Student: The target is the PDZ domain of mouse serine protease HTRA4: KAPLQKKYLGLRMLPLTLNLLQEMKRQDPEFPDVSSGVFVYEVIQGSAAASSGLRDHDVIVSINGQPVTTTTDVIEAVKDNDFLSIIVLRGSQ

The starting binder is this nanobody: QVQLVESGGALVQPGGSLRLSCAASGRTDGIIYMRWYRQAPGKEREWVAYIWLVSGKILYEDSVKGRFTISRDDARNTVYLQMNSLKPEDTAVYYCAAMGVEGDYPYDYWGQGTQVTVSS

The two are predicted to dock like this:
């Protein structure tokens, strides 16, 4: 997977909460059954995130081997690293 | 803050059609998806349809699929629910809801509801 650019990732995201998880599972029964992570609600077309294969409704669970639970965790990982290995969980869409 | 105002509820015969509207005002730029719920007398509130505003993804509850259509008018910050082939079991108060995001925090906003009655 190609490295993401540090400053213009092209993601809109929020921490996965229990309430959000429940809402997403109502919409998609195959939505990941995880206790934490960062939910992606928009991937900007043409962005580094889009080029890397991220999609809306993904849940980011780790970056470069480090668990992520807040949007700050993702932002700091992007700032601090030239290369990002991002683990996501994805439902049926 | 976001305010949601539903309109369009009415009394209609079985087989009829109605279009509900949900107008959003206030700080609407943070809304990520909107949805319709309904609650019939003596029943729990149930979801009806979702629409994600950026992606345009739409989902319907099985009992309304093929009969109801959710749509939006971005210029008016309004979401619609077109209800066709109405049945008595569709009788309920229909609520519009929106999920907004400010920073890391999701906020749920609800309208006051609009009554739909389907009876012969």
């Amino acid at each position: 997977k190609a490295p993401l650019q540090k400053k213009y990732l092209g993601l809109r995201m929020l921490p996965l909460t229990l309430n959000l998880l429940q809402e997403m599972k109502r919409q998609d029964p195959e939505f990941p059954d995880v206790s934490s992570g960062v939910f992606v609600y928009e991937v900007i077309q043409g962005s580094a995130a889009a080029s890397s294969g991220l999609r809306d409704h993904d849940v980011i669970v780790s970056i470069n081997g480090q668990p992520v639970t807040t949007t700050t965790d993702v932002i700091e990982a992007v700032k601090d690293n030239d290369f990002l290995s991002i683990i996501v969980l994805r439902g049926s869409q | 803050q976001v305010q949601l105002v539903e309109s369009g509820g009415a009394l209609v015969q079985p087989g009829g059609s109605l279009r509900l509207s949900c107008a959003a005002s206030g700080r609407t730029d943070g809304i990520i998806y909107m949805r319709w719920y309904r609650q019939a007398p003596g029943k729990e509130r149930e979801w009806v349809a979702y629409i994600w505003l950026v992606s345009g993804k739409i989902l319907y509850e099985d009992s309304v699929k093929g009969r109801f259509t959710i749509s939006r008018d971005d210029a008016r910050n309004t979401v619609y629910l077109q209800m066709n082939s109405l049945k008595p079991e569709d009788t309920a108060v229909y609520y519009c809801a929106a999920m907004g995001v400010e920073g890391d925090y999701p906020y749920d906003y609800w309208g006051q509801g609009t009554q739909v009655t389907v009876s012969s």

How does it sit on the target?

Tutor: Every structure and outcome here is computed, with no measured affinity behind it. Numbering runs sequentially along each chain, without an antibody scheme.

In the binder's CDR2, Trp52 lies against target Met24, Gln27, Phe39 and His57, Tyr50 hydrogen bonds to target Glu23, and Lys57 forms a salt bridge with target Asp56. Framework Tyr37 also bonds to that glutamate. Ile32 in CDR1 rests on target Tyr41, while CDR3 covers target Leu14, Pro15 and Thr71. This is our baseline until a trial improves on it.

Student: What does the swap P106A do in CDR3?

Tutor: It is predicted to bind about as well as the baseline, so proline stays. Pro106 rests on target Leu14, which alanine hardly reaches, and binder Tyr37 loses its hydrogen bond to target Glu23. Neither contact seems decisive here.

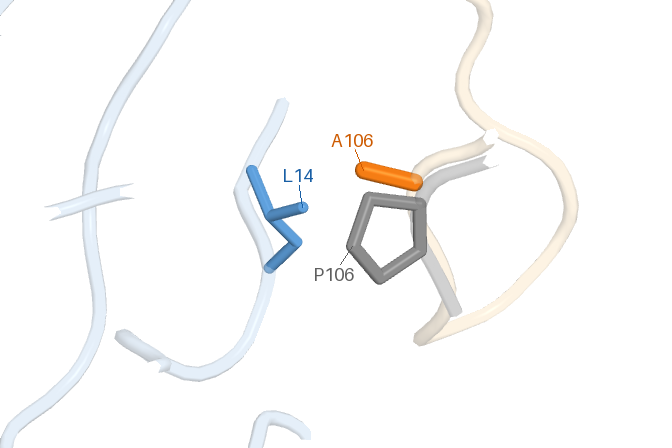
P106A beside target Leu14, with the old side chain gray, the new one orange and target residues blue. These views use one predicted model apiece and draw its polar contacts as dashes; the text follows the consensus of the predictions, so the two can differ.

Student: And I32R, in CDR1?

Tutor: That is predicted to bind far worse and is dropped. Ile32 lies against the ring of target Tyr41, whereas the arginine variant cannot be placed reliably. A long, charged side chain probably suits this spot less than a compact, nonpolar one.

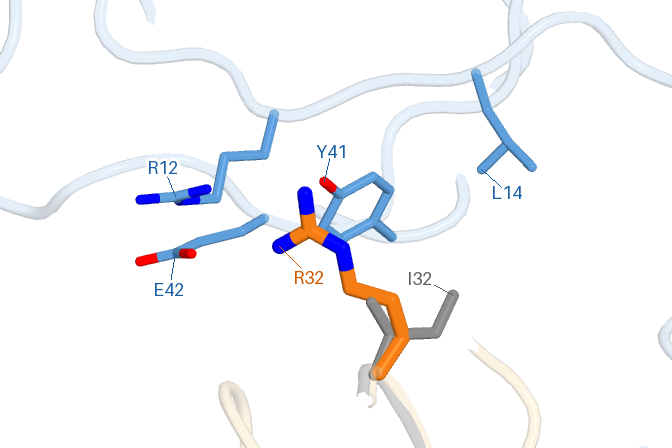
I32R laid onto the earlier design's pose, with target Arg12, Leu14, Tyr41 and Glu42.

Student: What happens with V54G in CDR2?

Tutor: The design is predicted to bind better and becomes the baseline. Valine presses against target Glu42, while glycine scarcely meets it. The gain comes even though binder Lys57 loses its salt bridge to target Asp56. Perhaps it helps to remove a greasy group from beside a carboxylate, or glycine lets the loop relax.

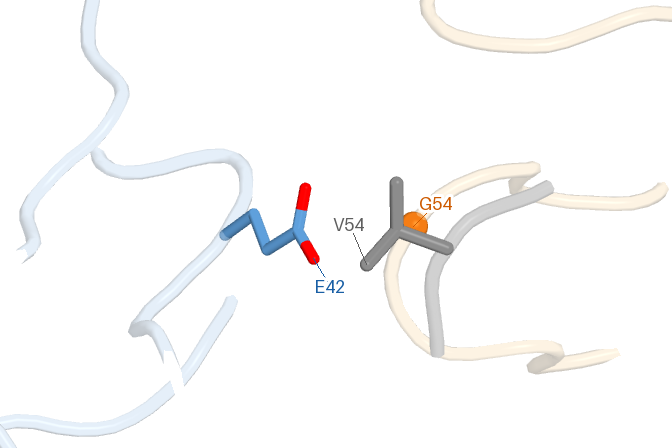
V54G beside target Glu42.

Student: How about S55I/P106D, spanning CDR2 and CDR3?

Tutor: Together they are predicted to destabilize the complex greatly, so the baseline stands. Beforehand, binder Ser55 grazes target Asp56 and Pro106 sits on target Leu14. Afterwards there is no dependable arrangement to inspect, and this trial cannot separate the two swaps.

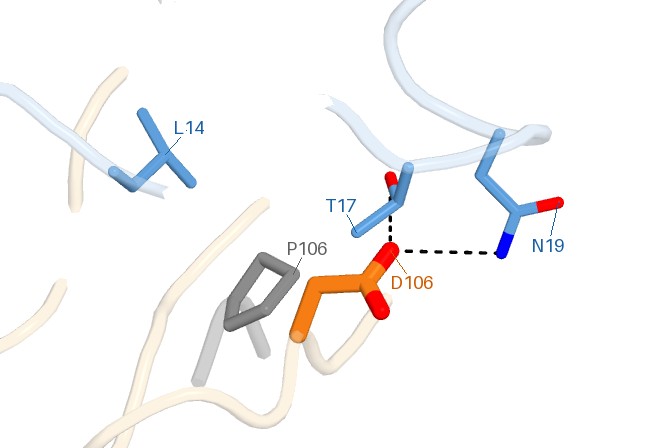
P106D with target Leu14, Thr17 and Asn19.

Student: What does L59F do in CDR2?

Tutor: Predicted binding is essentially unchanged, and leucine stays. Leu59 touches target Gln27, and the larger ring reaches target Asp28 too. Binder Ser55 and Lys57 also settle against target Asp56 and His57, respectively. Extra contact does not necessarily make a better design.

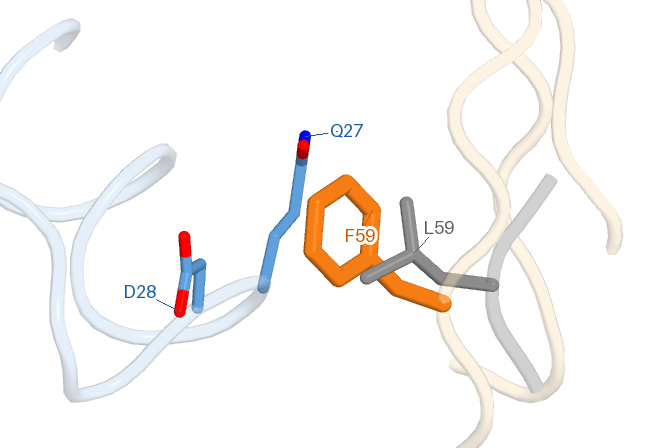
L59F with target Gln27 and Asp28.

Student: And W52F/M99L, in CDR2 and CDR3?

Tutor: This pair is predicted to bind much worse and is discarded. In the baseline, Trp52 spans target Met24, Phe39 and His57 and hydrogen bonds to target Gln27, while Met99 only brushes target Leu20. The variant has no trustworthy placement. Phenylalanine is smaller and lacks tryptophan's ring NH, a plausible cost, but M99L may contribute.

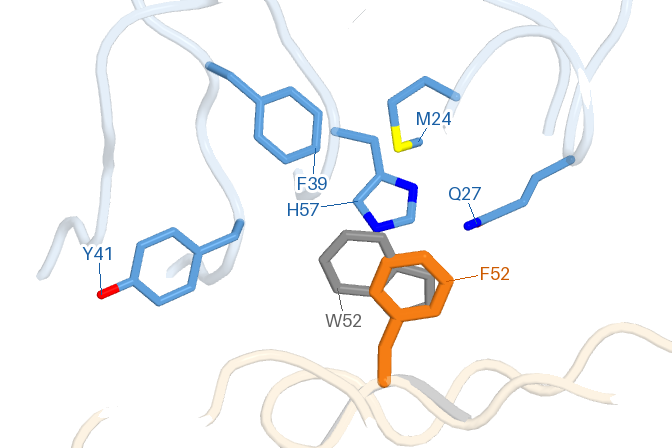
W52F laid onto the earlier design's pose, with target Met24, Gln27, Phe39, Tyr41 and His57.

Student: Back in CDR1, what about I32V?

Tutor: It is predicted to bind about equally well, so we keep isoleucine. Valine preserves the contact with target Tyr41, and binder Ser55 gains one with target Asp56. A smaller branched hydrocarbon appears sufficient against that ring.

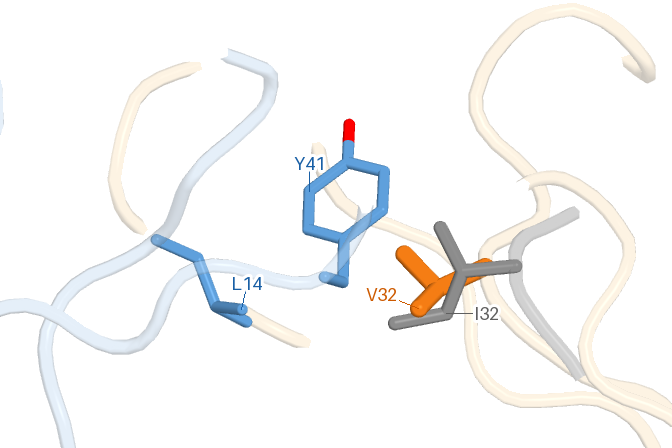
I32V with target Leu14 and Tyr41.

Student: What comes of M99I/P106D, both in CDR3?

Tutor: They are predicted to stabilize the complex, and both join Gly54 in the baseline. Ile99 nestles against target Leu20, which methionine hardly reaches. Asp106 trades proline's contact with target Leu14 for hydrogen bonds to target Thr17 and Asn19. Elsewhere, binder Tyr33 gains a hydrogen bond to target Gln27, and binder Arg35 a salt bridge to target Glu23. Binder Tyr50 loses its bond to that glutamate, and Asp104 in CDR3 its packing on target Thr71.

Each new side chain seems matched to its neighbors, hydrocarbon against leucine and carboxylate against polar donors, but neither can take the credit alone.

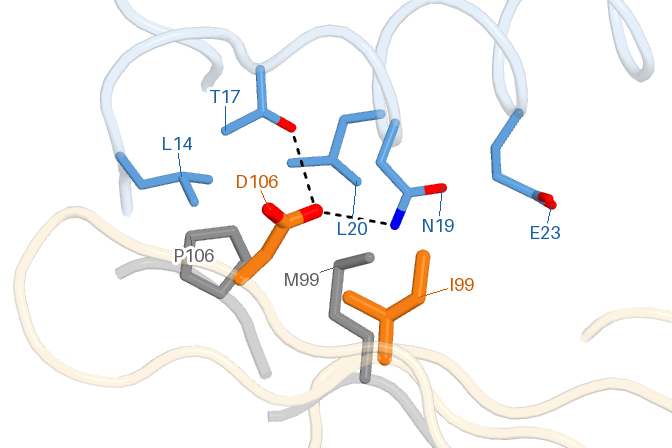
M99I/P106D with target Leu14, Thr17, Asn19, Leu20 and Glu23.

Student: What does S55I do by itself on this baseline?

Tutor: It is predicted to bind far worse, so the baseline is unchanged. Binder Ser55 now hydrogen bonds to target Asp56, which an isoleucine side chain cannot do. But the variant has no reliable docking, so the contacts cannot establish why it fares so poorly.

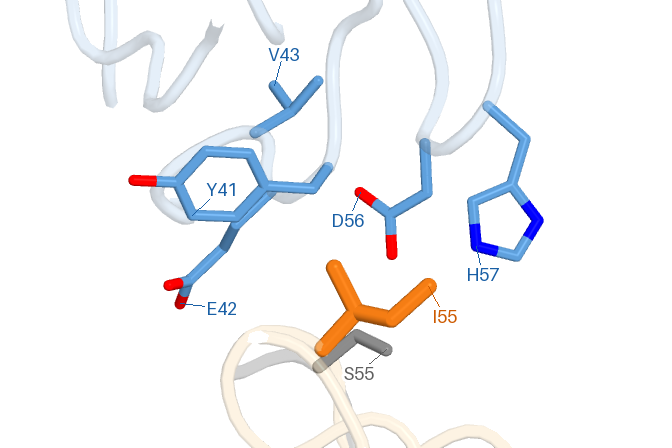
S55I laid onto the earlier design's pose, with target Tyr41, Glu42, Val43, Asp56 and His57.

Student: And Y33L in CDR1?

Tutor: The complex is predicted to be about as stable, and tyrosine stays. Tyr33 hydrogen bonds to Glu23 and Gln27 on the target's helix, whereas leucine only leans on that glutamate. Binder Tyr50 regains its bond to target Glu23 and binder Ile99 also contacts it, which may compensate.

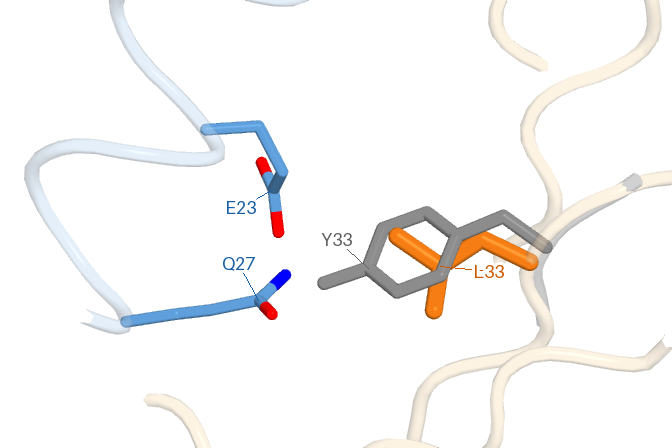
Y33L with target Glu23 and Gln27.

Student: How does D29Y/I32Y fare in the same loop?

Tutor: It is predicted to destabilize the complex severely, and neither swap is kept. Binder Asp29 only skims target Arg12, while Ile32 sits on target Tyr41. With both tyrosines, the binder's position is uncertain. Crowding at position 32 would fit the valine and arginine results, though D29Y could matter too.

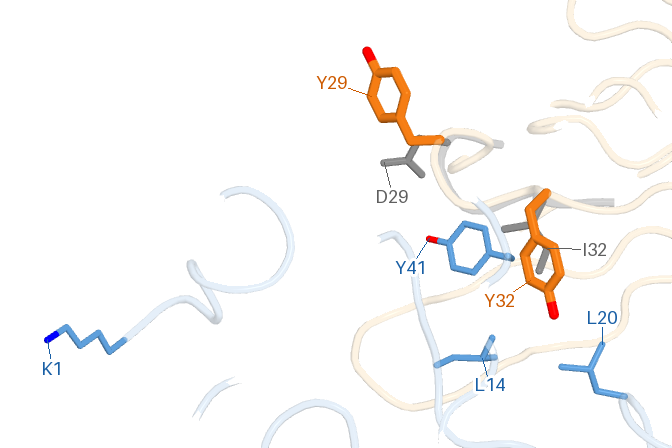
D29Y/I32Y with target Lys1, Leu14, Leu20 and Tyr41.

Student: What about W52E/I99L?

Tutor: That design is predicted to bind far worse and is set aside. It yields no credible arrangement. Glutamate puts a charge where Trp52 covers target Met24, Phe39 and His57, and leucine reshapes the side chain facing target Leu20. Losing the aromatic surface is a reasonable suspect, but both Trp52 trials so far also carry Leu99.

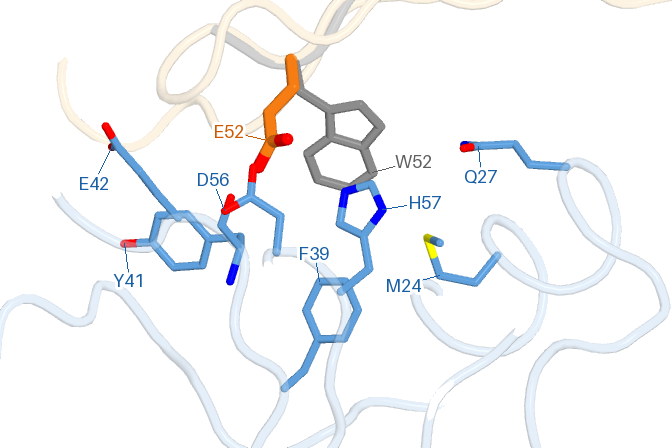
W52E laid onto the earlier design's pose, with target residues including Met24, Gln27, Phe39 and His57.

Student: And S55I/G100Y, in CDR2 and CDR3?

Tutor: The pair is predicted to bind better, and both swaps enter the baseline. Ile55 gives up serine's hydrogen bond to target Asp56 and lies against target Glu42, Asp56 and His57, presumably along their carbon portions. Binder Asp104 regains its packing on target Thr71. Position 100 makes no lasting target contact as either glycine or tyrosine.

Since S55I alone fares badly on the same baseline, G100Y makes the difference when Ile55 is present. Direct contacts don't explain this, though replacing a flexible glycine might shape CDR3.

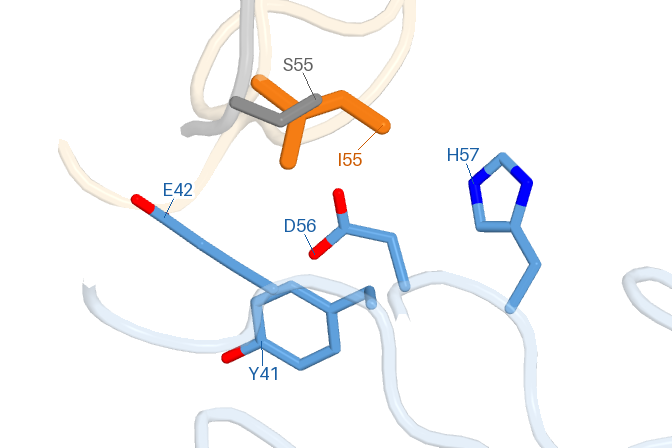
S55I with target Tyr41, Glu42, Asp56 and His57.

Student: What does D104Y/Y105W do in CDR3?

Tutor: It is predicted to destabilize the complex greatly and is rejected. Asp104 touches target Pro15 and Thr71 and hydrogen bonds to the threonine, while Tyr104 keeps only the proline contact. Binder residue 105 barely reaches target Leu14 either way, and the binder shifts on the target. Losing a short polar anchor may be responsible, as may the added bulk.

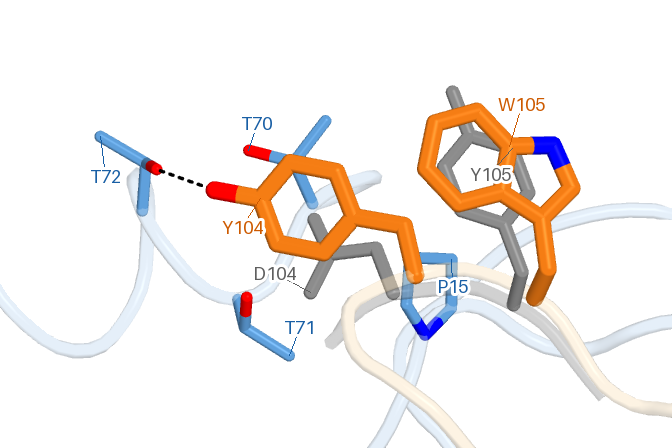
D104Y/Y105W with target Pro15, Thr70, Thr71 and Thr72.

Student: How about W52F/I55G in CDR2?

Tutor: This is predicted to bind worse, so the baseline holds. Phe52 still meets target Met24 and His57 but loses target Phe39 and Gln27, including the hydrogen bond. Gly55 gives up isoleucine's packing and merely grazes target Asp56. Binder Tyr33 trades its bonds to target Glu23 and Gln27 for one to target His57 and contact with target Met24, while framework Trp47 meets target Gln27. These adjustments apparently fall short of replacing the lost surface.

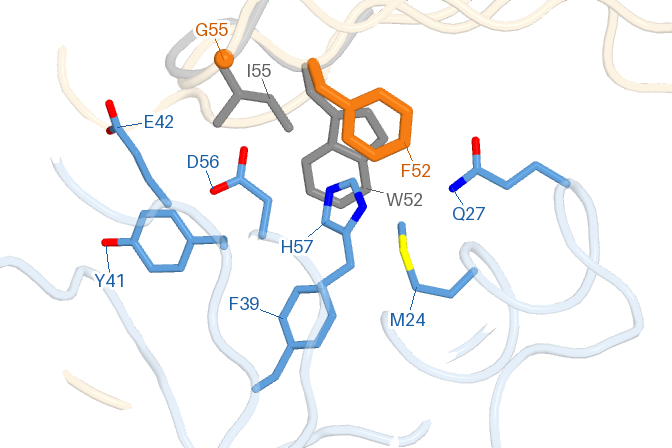
W52F/I55G with target residues including Met24, Gln27, Phe39, Glu42, Asp56 and His57.

Student: And I32V/I55D?

Tutor: It is predicted to bind much worse and is not kept. In the baseline, Ile32 contacts target Tyr41, and Ile55 contacts target Glu42, Asp56 and His57. The variant cannot be positioned with confidence. Valine is tolerated on an earlier baseline, so suspicion falls on Asp55, whose charge could repel those acidic neighbors.

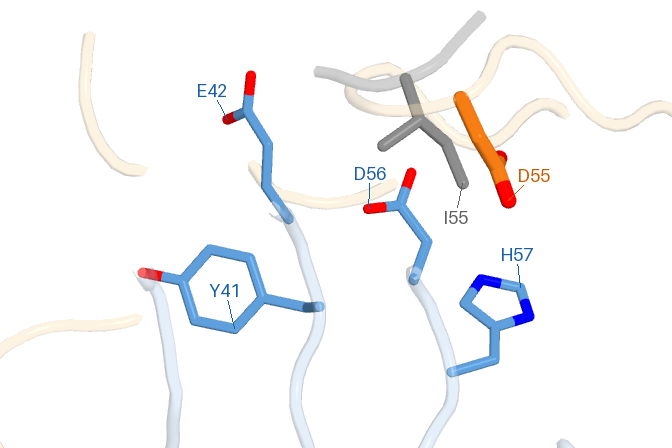
I55D with target Tyr41, Glu42, Asp56 and His57.

Student: Where does that leave the design?

Tutor: The best overall carries V54G/S55I/M99I/G100Y/P106D. It is predicted to bind far better than the start, with moderate confidence in the modelled interface.

Its sequence is: QVQLVESGGALVQPGGSLRLSCAASGRTDGIIYMRWYRQAPGKEREWVAYIWLGIGKILYEDSVKGRFTISRDDARNTVYLQMNSLKPEDTAVYYCAAIYVEGDYDYDYWGQGTQVTVSS

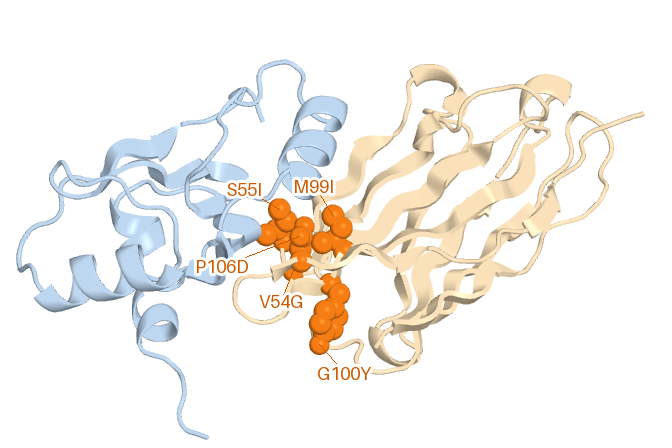
The whole final complex, with the target pale blue, the binder pale orange and side chains that differ from the start as orange spheres.

Student: So what does this target want from a binder?

Tutor: The predictions favor tryptophan at binder position 52, covering target Met24, Phe39 and His57 and bonding to target Gln27. They favor compact hydrophobic side chains at 32, against target Tyr41, and at 99, against target Leu20, with binder Val101 covering target Leu14. Aspartates at 104 and 106 suit target Thr71 and Thr17, while binder Tyr33, Arg35 and Tyr37 supply polar partners for target Glu23, although 33 tolerates leucine. Glycine is favored at 54, and isoleucine at 55 only alongside Tyr100.

They argue against arginine at 32 and, less firmly because those swaps come in pairs, against tyrosine there, replacing Trp52, leucine at 99, a negative charge at 55, or added bulk at 104 and 105.